The target is an ArsR family transcriptional regulator from the TACK group.

Target sequence: MGFLAQWMPVPLEEIIVDLLRRRGGVVKDRELLTMLKAMLGDVSQRELIKALLKLELHDVVRVSNIKKNLRSVTLVKQEGG

Starting antibody Fv, numbered sequentially along each chain: VH: QVQLQESGPGLVEPSGTLSLTCAVSGGSISSINWWTWVRQTPGTGLEWIGEIQRSGITFYNPSLKSRVTISVDKSKNQFSLKLSSVIAADTAAYYCARFLLLLQGFDYWGQGTLVTVSS VL: DIQMTQSPSSLSASVGDRVSITCRASQNINSYLNWYQQKPGKAPKLLINAANNLQSGVPSRVSGSGSGTDFTLTISSLQSEDFATYYCQQSLRLPLTFGQGTKVEIK

Modelled complex:
């Protein structure tokens, strides 16, 4: 059980974006799921796909199929200035 | 209230290994964030060394990657830094800090400990 | 690596003065920019995250602005507790990098 300061929820989408940034902007979904399970415990493929769909809908990531049941997740870099 | 405190030898011989521990109190090392080492010199300023997450996932500054190991001990609520093959340029104040995802920033820092590489 | 360059390196000011410190990133970091205050013998203290979000307990005379590559920390009416060194830091990409610091000294 966490202490009170650790009780604030961090949405799965925020954790995914953080990991993408730390991995240089591109990660395979299988590897991403492995990292998420290590960090959070019981995270399912279904939960990951749902979060990725939300992120893609908001133009935060791009999901590309590599082959059956393997996807590449790319952080979409915003154009500045 | 989370508090961080560095400990370890303040003097290290050239080519030896710098070894520090950060004790976390008022919070859990198992919380979801990045437990980080940062060092500071008057000449080079603040330099991010690397970070570790409760699961053992680590990321290191490429400039130090070959010499650096960060580890976590959940049972002691601590994380540690080892920097091998030290040289005079590794003399610095060493801080541990917590990088909180929601703030995307370092919200708690230890007081820092000076480590001198003497020759 | 994303290089962070602050200016000026130091400045002298009196209580009540308005001071501004700039920070330039070598590439676009959107708003992933933090400001820290550090007093002698102490660790840095987070003042501002995400370019302009003031942390709890930081007085409203402190503000941040900018996005992309150019950022500014402003103290609108300097108080005695504001004499310190200020650092910017980008949080977009690893390695996380800091500006070289700006020392604000009493005139």
């Amino acid at each position: 059980m966490g202490f009170l300061a650790q009780w604030m929820p961090v949405p799965l989408e925020e954790i995914i974006v953080d990991l993408l940034r730390r991995r240089g902007g591109v990660v395979k979904d299988r590897e991403l799921l492995t990292m998420l399970k290590a960090m959070l415990g019981d995270v399912s493929q279904r939960e990951l796909i749902k979060a990725l769909l939300k992120l893609e809908l908001h133009d935060v990531v791009r999901v590309s199929n590599i082959k059956k049941n393997l996807r590449s997740v790319t952080l979409v870099k915003q154009e500045g200035g | 209230q989370v508090q961080l405190q560095e400990s370890g030898p303040g003097l290290v011989e050239p080519s030896g290994t710098l070894s520090l521990t950060c004790a976390v109190s008022g919070g859990s090392i198992s919380s979801i964030n990045w437990w980080t080492w940062v060092r500071q010199t008057p000449g080079t300023g603040l330099e991010w060394i690397g970070e570790i997450q409760r699961s053992g996932i680590t990321f290191y500054n490429p400039s130090l990657k070959s010499r650096v190991t960060i580890s976590v001990d959940k049972s002691k609520n601590q994380f540690s830094l080892k920097l091998s093959s030290v040289i005079a340029a590794d003399t610095a104040a060493y801080y541990c800090a917590r990088f909180l995802l929601l703030l995307q920033g370092f919200d708690y820092w230890g007081q820092g400990t000076l480590v001198t590489v003497s020759s | 690596d994303i290089q962070m360059t602050q200016s000026p390196s130091s400045l002298s000011a009196s209580v009540g003065d308005r001071v501004s410190i700039t920070c330039r990133a070598s590439q676009n970091i959107n708003s992933y920019l933090n400001w820290y205050q550090q007093k002698p013998g102490k660790a840095p203290k987070l003042l501002i995250n995400a370019a302009n979000n003031l942390q709890s307990g930081v007085p409203s005379r402190v503000s941040g602005s900018g996005s992309g590559t150019d950022f500014t920390l402003t103290i609108s009416s300097l108080q005695s507790e504001d004499f310190a060194t200020y650092y910017c830091q980008q949080s977009l990409r690893l390695p996380l990098t800091f500006g070289q610091g700006t020392k604000v000294e009493i005139k």

All structures and binding effects here are computed predictions, not laboratory measurements.

Problem: How does the heavy-chain swap I32M, in CDR-H1, compare with the starting design?

Solution: It is predicted to impair binding, so the starting design remains the parent, the best so far on which each mutant is built. Methionine rests against target Leu40, as isoleucine does. The pose shifts, bringing heavy-chain Leu102 against target Glu14 and heavy-chain Leu103 against target Arg21, but these added contacts do not explain the decline.

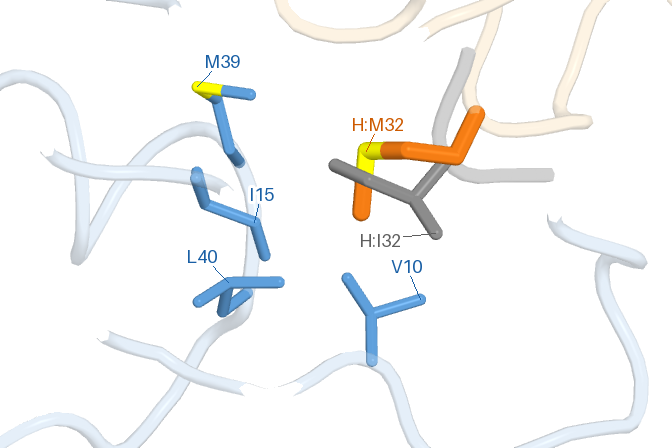
Heavy-chain I32M is shown with the old side chain in gray, the new one in orange, and target Val10, Ile15, Met39 and Leu40 in blue. In every panel, a dashed line is a polar contact in that particular model; the text follows the consensus of the predictions, so the two can differ.

Problem: What follows from pairing heavy-chain G26E in CDR-H1 with light-chain N30L in CDR-L1?

Solution: The modelled interaction gets much weaker, and both swaps are dropped. Neither glycine nor glutamate at heavy-chain 26 touches the target consistently. Light-chain Leu30 packs against target Gln78, which asparagine only grazes, and heavy-chain Leu101 and Leu102 gain contacts with target Val10 and Glu14, respectively. Nothing in these contacts accounts for the loss.

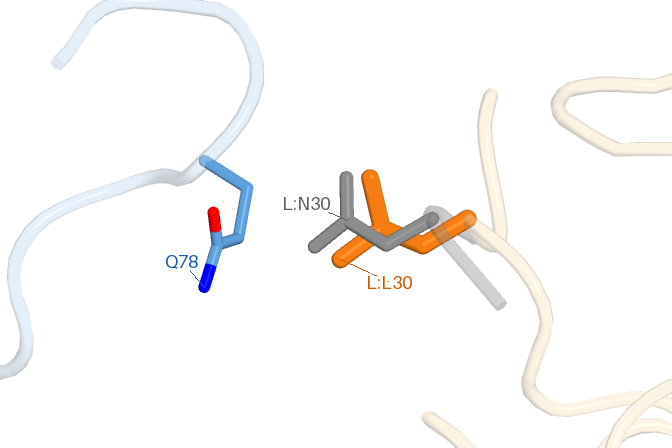
Light-chain N30L appears beside target Gln78.

Problem: Heavy-chain F59Y adds a hydroxyl to a CDR-H2 ring. What is the effect?

Solution: This mutant is a far poorer predicted binder, and the parent stands. Heavy-chain Phe59 lies against target Arg22 and Arg23, whereas the tyrosine version cannot be placed reliably on the target. The hydroxyl may lack room or a hydrogen-bond partner.

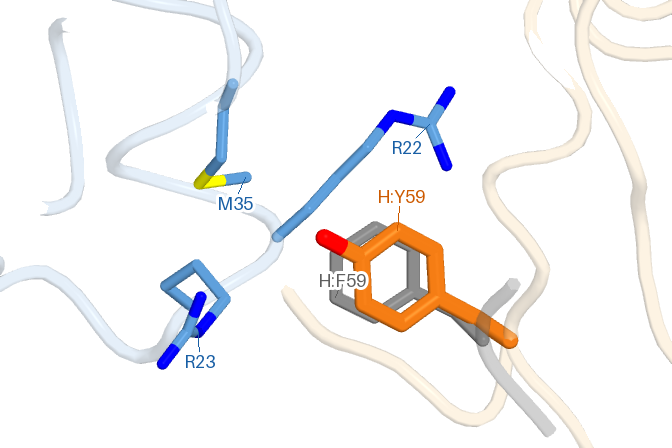
Heavy-chain F59Y is drawn with target Arg22, Arg23 and Met35.

Problem: How does heavy-chain E51W, in CDR-H2, fare?

Solution: It is predicted to diminish binding sharply and is discarded. Heavy-chain Glu51 forms a salt bridge with target Arg22, and with tryptophan no dependable binding pose emerges. A bulky neutral ring cannot balance the arginine's charge and probably crowds it too.

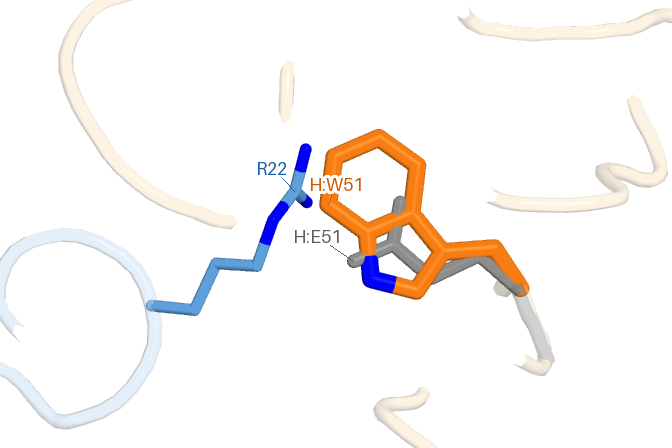
Heavy-chain E51W is laid onto the parent's pose beside target Arg22.

Problem: What happens when CDR-H2 takes both heavy-chain S55G and F59D?

Solution: Predicted binding is about the same, so the parent stays. Heavy-chain Gly55 keeps only a trace of serine's contact with target Ala38. Heavy-chain Asp59 replaces the ring's packing against target Arg22 and Arg23 with a salt bridge to Arg23. Charge pairing may substitute for packing here, although the two swaps could also offset each other.

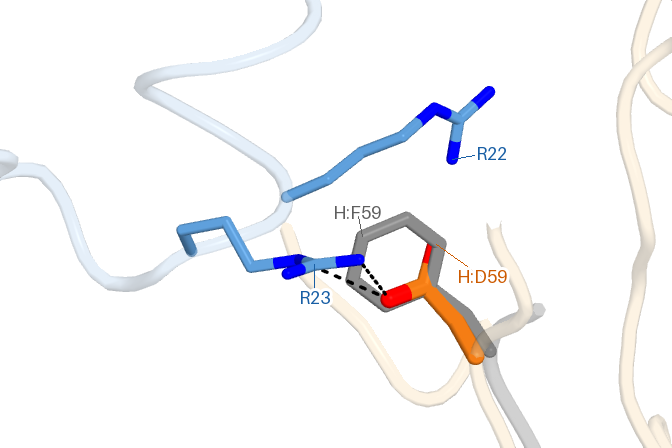
Heavy-chain F59D is shown with target Arg22 and Arg23.

Problem: What do heavy-chain L101D in CDR-H3 and light-chain L94F in CDR-L3 do together?

Solution: The mutant is far inferior by the score and is set aside. In the parent, heavy-chain Leu101 touches target Asp18 and light-chain Leu94 touches target Arg22; the mutant's pose is uncertain. The new aspartate could repel Asp18, or the larger phenylalanine could crowd Arg22, but the pair does not separate these possibilities.

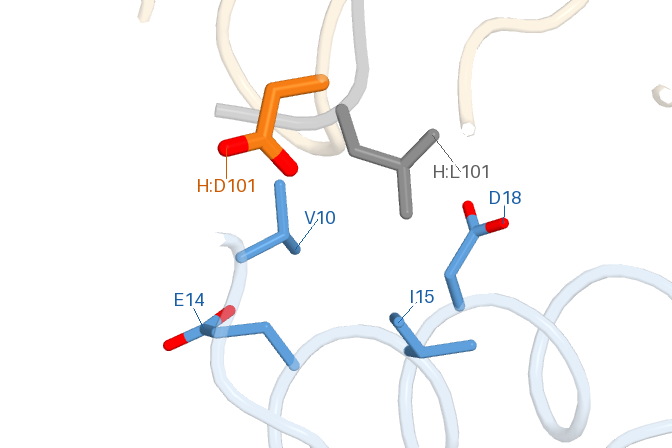
Heavy-chain L101D is overlaid on the parent's pose with target Val10, Glu14, Ile15 and Asp18.

Problem: Heavy-chain W34Q and light-chain Y32H alter the first CDR of each chain. What results?

Solution: The modelled interaction weakens greatly, and neither swap is kept. Heavy-chain Trp34 hydrogen-bonds to target Asp18 while lying against Leu19 and Arg22. Light-chain Tyr32 both packs against and hydrogen-bonds to target Arg21. The mutant has no trustworthy pose, perhaps because the smaller side chains, though polar, cannot supply the same reach and surface.

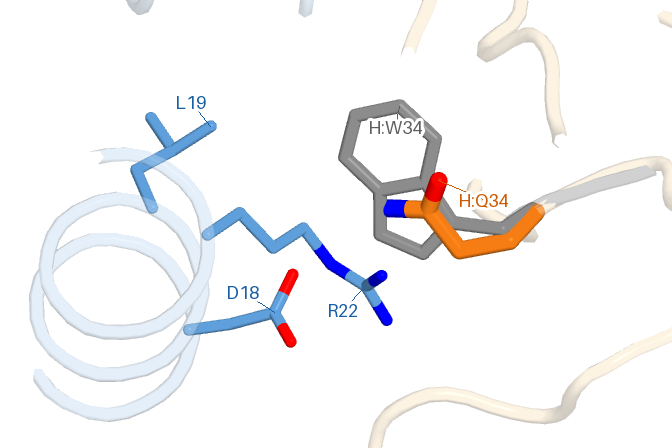
Heavy-chain W34Q is placed on the parent's pose with target Asp18, Leu19 and Arg22.

Problem: What does heavy-chain S55R do on its own in CDR-H2?

Solution: It makes a poorer predicted binder, so serine stays. Arginine keeps the contact with target Ala38 and adds a hydrogen bond to its backbone. Heavy-chain Ile57 also reaches that alanine, and light-chain Leu92 meets target Arg21. The gains leave the result unexplained, though confining a long, charged side chain may carry a cost.

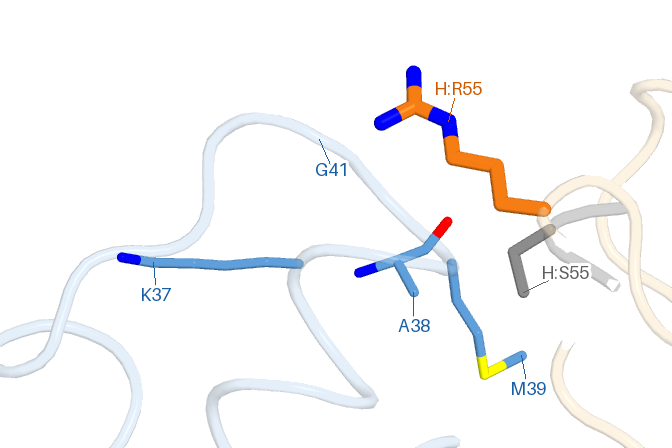
Heavy-chain S55R appears with target Lys37, Ala38, Met39 and Gly41.

Problem: How does arginine fare in CDR-H1, as heavy-chain I32R?

Solution: The swap is predicted to diminish binding and is not retained. Isoleucine's contact with target Leu40 gives way to packing against Ile15 and a hydrogen bond to the backbone of Val10. Since methionine also falls short, this hydrophobic patch may disfavor long, flexible side chains.

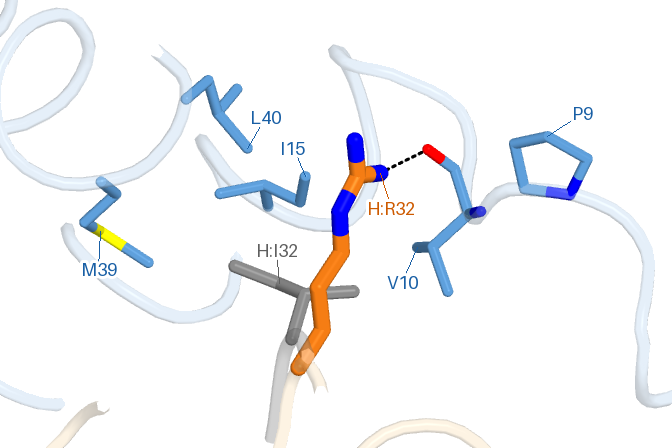
Heavy-chain I32R is drawn with target Pro9, Val10, Ile15, Met39 and Leu40.

Problem: What comes of combining heavy-chain S55R in CDR-H2 with heavy-chain L101H in CDR-H3?

Solution: By the score, this mutant is far inferior, leaving the parent in place. Heavy-chain Ser55 and Leu101 normally meet target Ala38 and Asp18, respectively, but their replacements cannot be positioned with confidence. S55R alone costs less, which suggests that the polar histidine ring adds to the harm, at least in this combination.

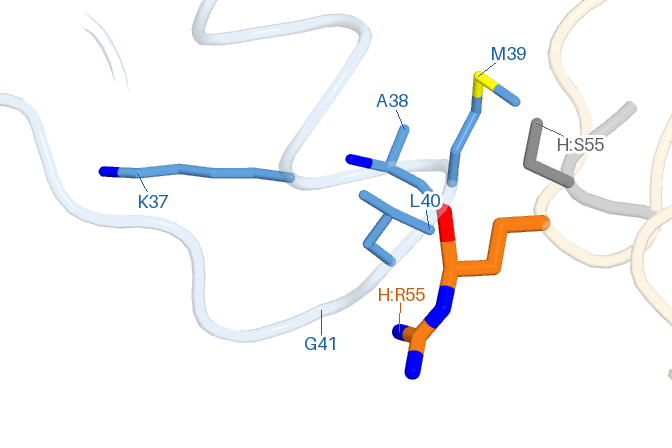
Heavy-chain S55R is shown with target Lys37, Ala38, Met39, Leu40 and Gly41.

Problem: What is the effect of heavy-chain Q53H in CDR-H2?

Solution: It is predicted to improve binding, and this mutant becomes the parent. Histidine, like glutamine, sits against target Met39. The pose shifts so that heavy-chain Trp34 also reaches Met39, while heavy-chain Arg54 loses its hydrogen bond to that residue's backbone and heavy-chain Ile32 leaves target Leu40. Aromatic rings often pack favorably against methionine, which may outweigh those losses.

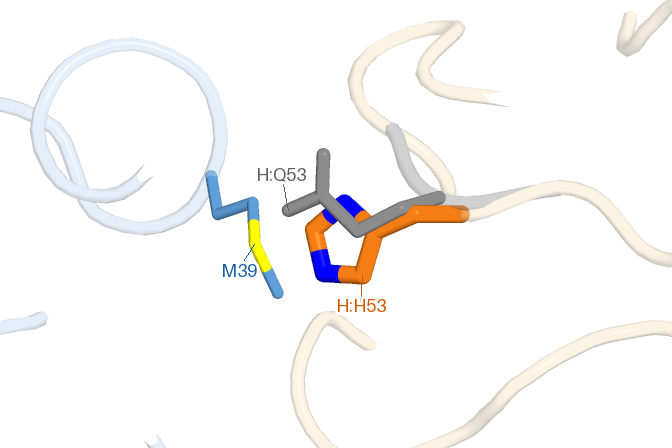
Heavy-chain Q53H appears beside target Met39.

Problem: On this parent, how do heavy-chain Q104D in CDR-H3 and light-chain S91Q in CDR-L3 perform?

Solution: The modelled interaction is essentially unchanged, and neither swap is adopted. Heavy-chain Gln104 hydrogen-bonds to target Asp18 and Arg21. Aspartate makes a salt bridge with Arg21 but brings its negative charge near Asp18, so attraction and repulsion plausibly cancel. Light-chain residue 91 only brushes target Arg21 in either form.

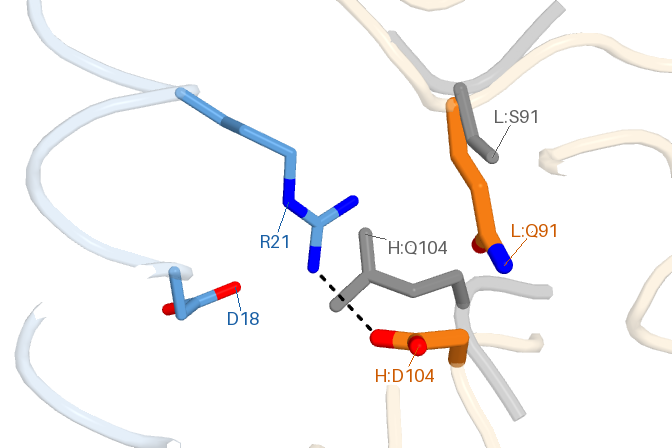
Heavy-chain Q104D and light-chain S91Q are drawn with target Asp18 and Arg21.

Problem: What happens with heavy-chain I32L in CDR-H1 plus heavy-chain L100A in CDR-H3?

Solution: The mutant is superior by the score, and both swaps join Q53H in the parent. Heavy-chain residue 32 contacts target Val10 before and after, while heavy-chain residue 100 has no lasting target contact either way. The pose shifts, possibly letting the loops settle more comfortably, but the contacts offer no clear cause and neither swap can be credited alone.

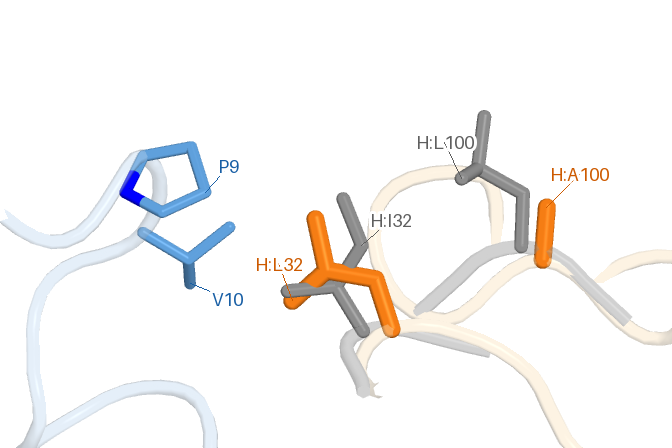
Heavy-chain I32L and L100A are shown with target Pro9 and Val10.

Problem: How does the parent respond to heavy-chain I29M in CDR-H1 with light-chain R93F in CDR-L3?

Solution: The modelled interaction gets stronger, and both swaps are carried forward. Light-chain Arg93 hardly reaches target Arg21, whereas phenylalanine lies against Arg21 and Gly24. Heavy-chain Leu32 moves from target Val10 to Ile15, heavy-chain Leu101 gains target Glu14, and heavy-chain Leu102 leaves target Val10. Replacing a positive charge near an arginine with a flat ring plausibly helps. Heavy-chain residue 29 makes no consistent contact in either form, but it may contribute indirectly.

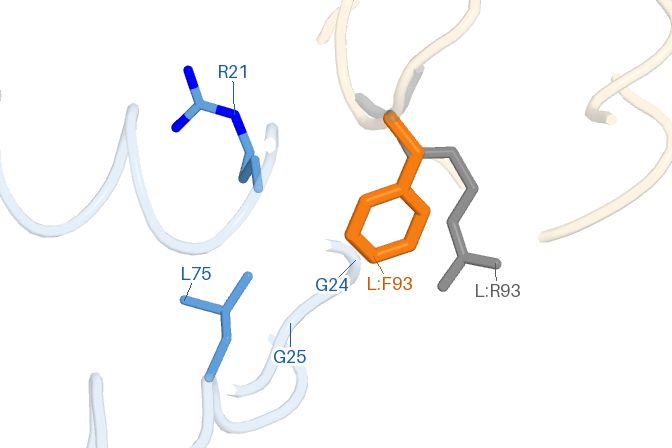
Light-chain R93F appears with target Arg21, Gly24, Gly25 and Leu75.

Problem: What do heavy-chain S31L in CDR-H1 and heavy-chain F99Y in CDR-H3 do as a pair?

Solution: Predicted binding stays roughly level, so the parent is retained. Heavy-chain Leu31 packs against target Leu40, where serine only skims Met39 and Leu40. Either ring at heavy-chain 99 rests on target Arg22. However, heavy-chain Gln104 loses its hydrogen bonds to target Asp18 and Arg21, and light-chain Tyr32 loses its bond to target Arg21, which may offset the added packing.

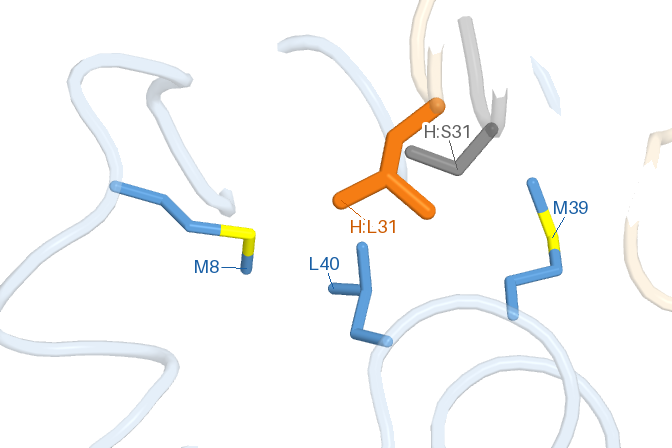
Heavy-chain S31L is drawn with target Met8, Met39 and Leu40.

Problem: How does light-chain N30S, in CDR-L1, compare with the parent?

Solution: The two are comparable by the score, and asparagine stays. Light-chain Asn30 touches target Gln78 and hydrogen-bonds to its backbone. Serine keeps only the packing, suggesting that this bond near the target's C-terminus contributes little.

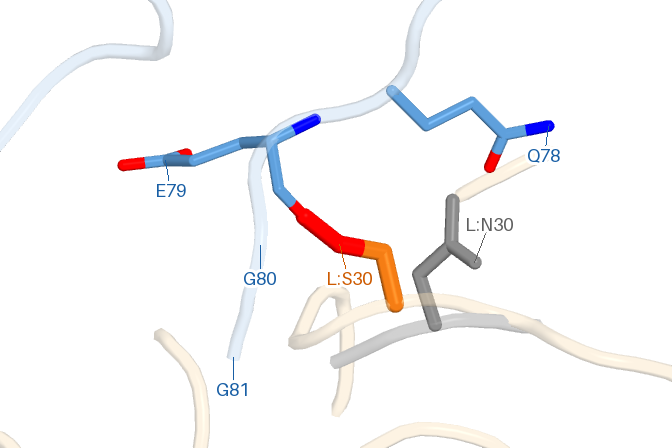
Light-chain N30S is shown with target Gln78, Glu79, Gly80 and Gly81.

Problem: What results from heavy-chain S55D in CDR-H2 together with light-chain Y32F in CDR-L1?

Solution: The pair is predicted to impair binding severely and is dropped. Light-chain Phe32 still lies against target Arg21 but lacks tyrosine's hydrogen bonds to Arg21 and Gln78. Heavy-chain Asp55 keeps serine's contact with target Ala38 and adds Met39, placing a charge against nonpolar side chains. Either change could be costly, although the S31L and F99Y mutant tolerates losing the tyrosine's bond to Arg21.

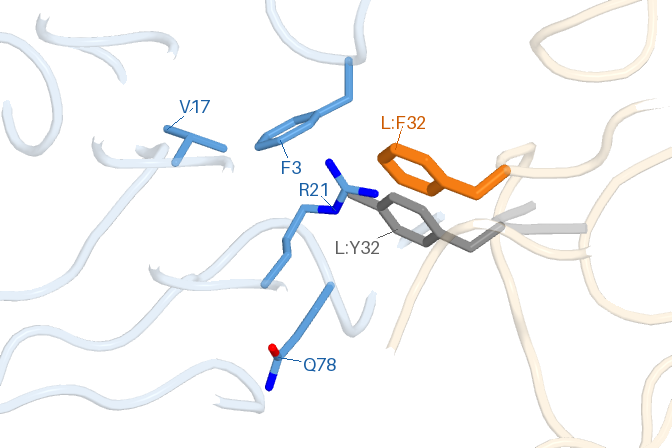
Light-chain Y32F appears with target Phe3, Val17, Arg21 and Gln78.

The best design overall carries heavy-chain I29M, I32L, Q53H and L100A with light-chain R93F. It is a far better predicted binder than the starting antibody, and its interface is modelled with confidence.

Final sequence: VH: QVQLQESGPGLVEPSGTLSLTCAVSGGSMSSLNWWTWVRQTPGTGLEWIGEIHRSGITFYNPSLKSRVTISVDKSKNQFSLKLSSVIAADTAAYYCARFALLLQGFDYWGQGTLVTVSS VL: DIQMTQSPSSLSASVGDRVSITCRASQNINSYLNWYQQKPGKAPKLLINAANNLQSGVPSRVSGSGSGTDFTLTISSLQSEDFATYYCQQSLFLPLTFGQGTKVEIK

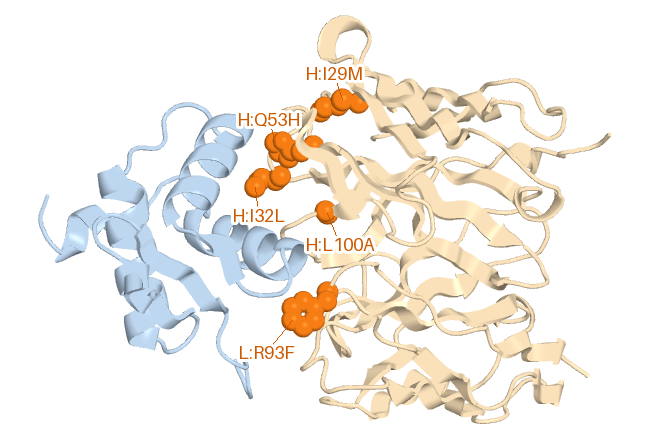
The whole final complex is shown with the target in pale blue, the binder in pale orange, and side chains that differ from the start as orange spheres.

The predictions favor a binder that surrounds target Asp18, Arg21 and Arg22 with rings, leucines and well-placed polar groups. Target Arg22 takes an acidic partner in heavy-chain Glu51, with packing from heavy-chain Trp34, Phe59 and Phe99 and light-chain Leu94. Target Asp18 takes hydrogen bonds from heavy-chain Trp34 and Gln104, beside nonpolar heavy-chain Leu101. Target Arg21 is met by aromatic light-chain Tyr32 and Phe93. On the target's hydrophobic surface, the favored design sets heavy-chain His53 and Ile57 against Met39, and heavy-chain Leu32 against Ile15, while keeping heavy-chain 55 small and neutral.

The predictions argue against tryptophan at heavy-chain 51, tyrosine at 59, methionine or arginine at 32, and arginine at 55. Less certainly, since the evidence comes from paired swaps, they also discourage aspartate at heavy-chain 55, polar residues at heavy-chain 101, and replacing heavy-chain Trp34 or light-chain Tyr32 or Leu94. Heavy-chain G26E with light-chain N30L is disfavored as well, a reminder that extra contacts alone do not ensure stronger predicted binding.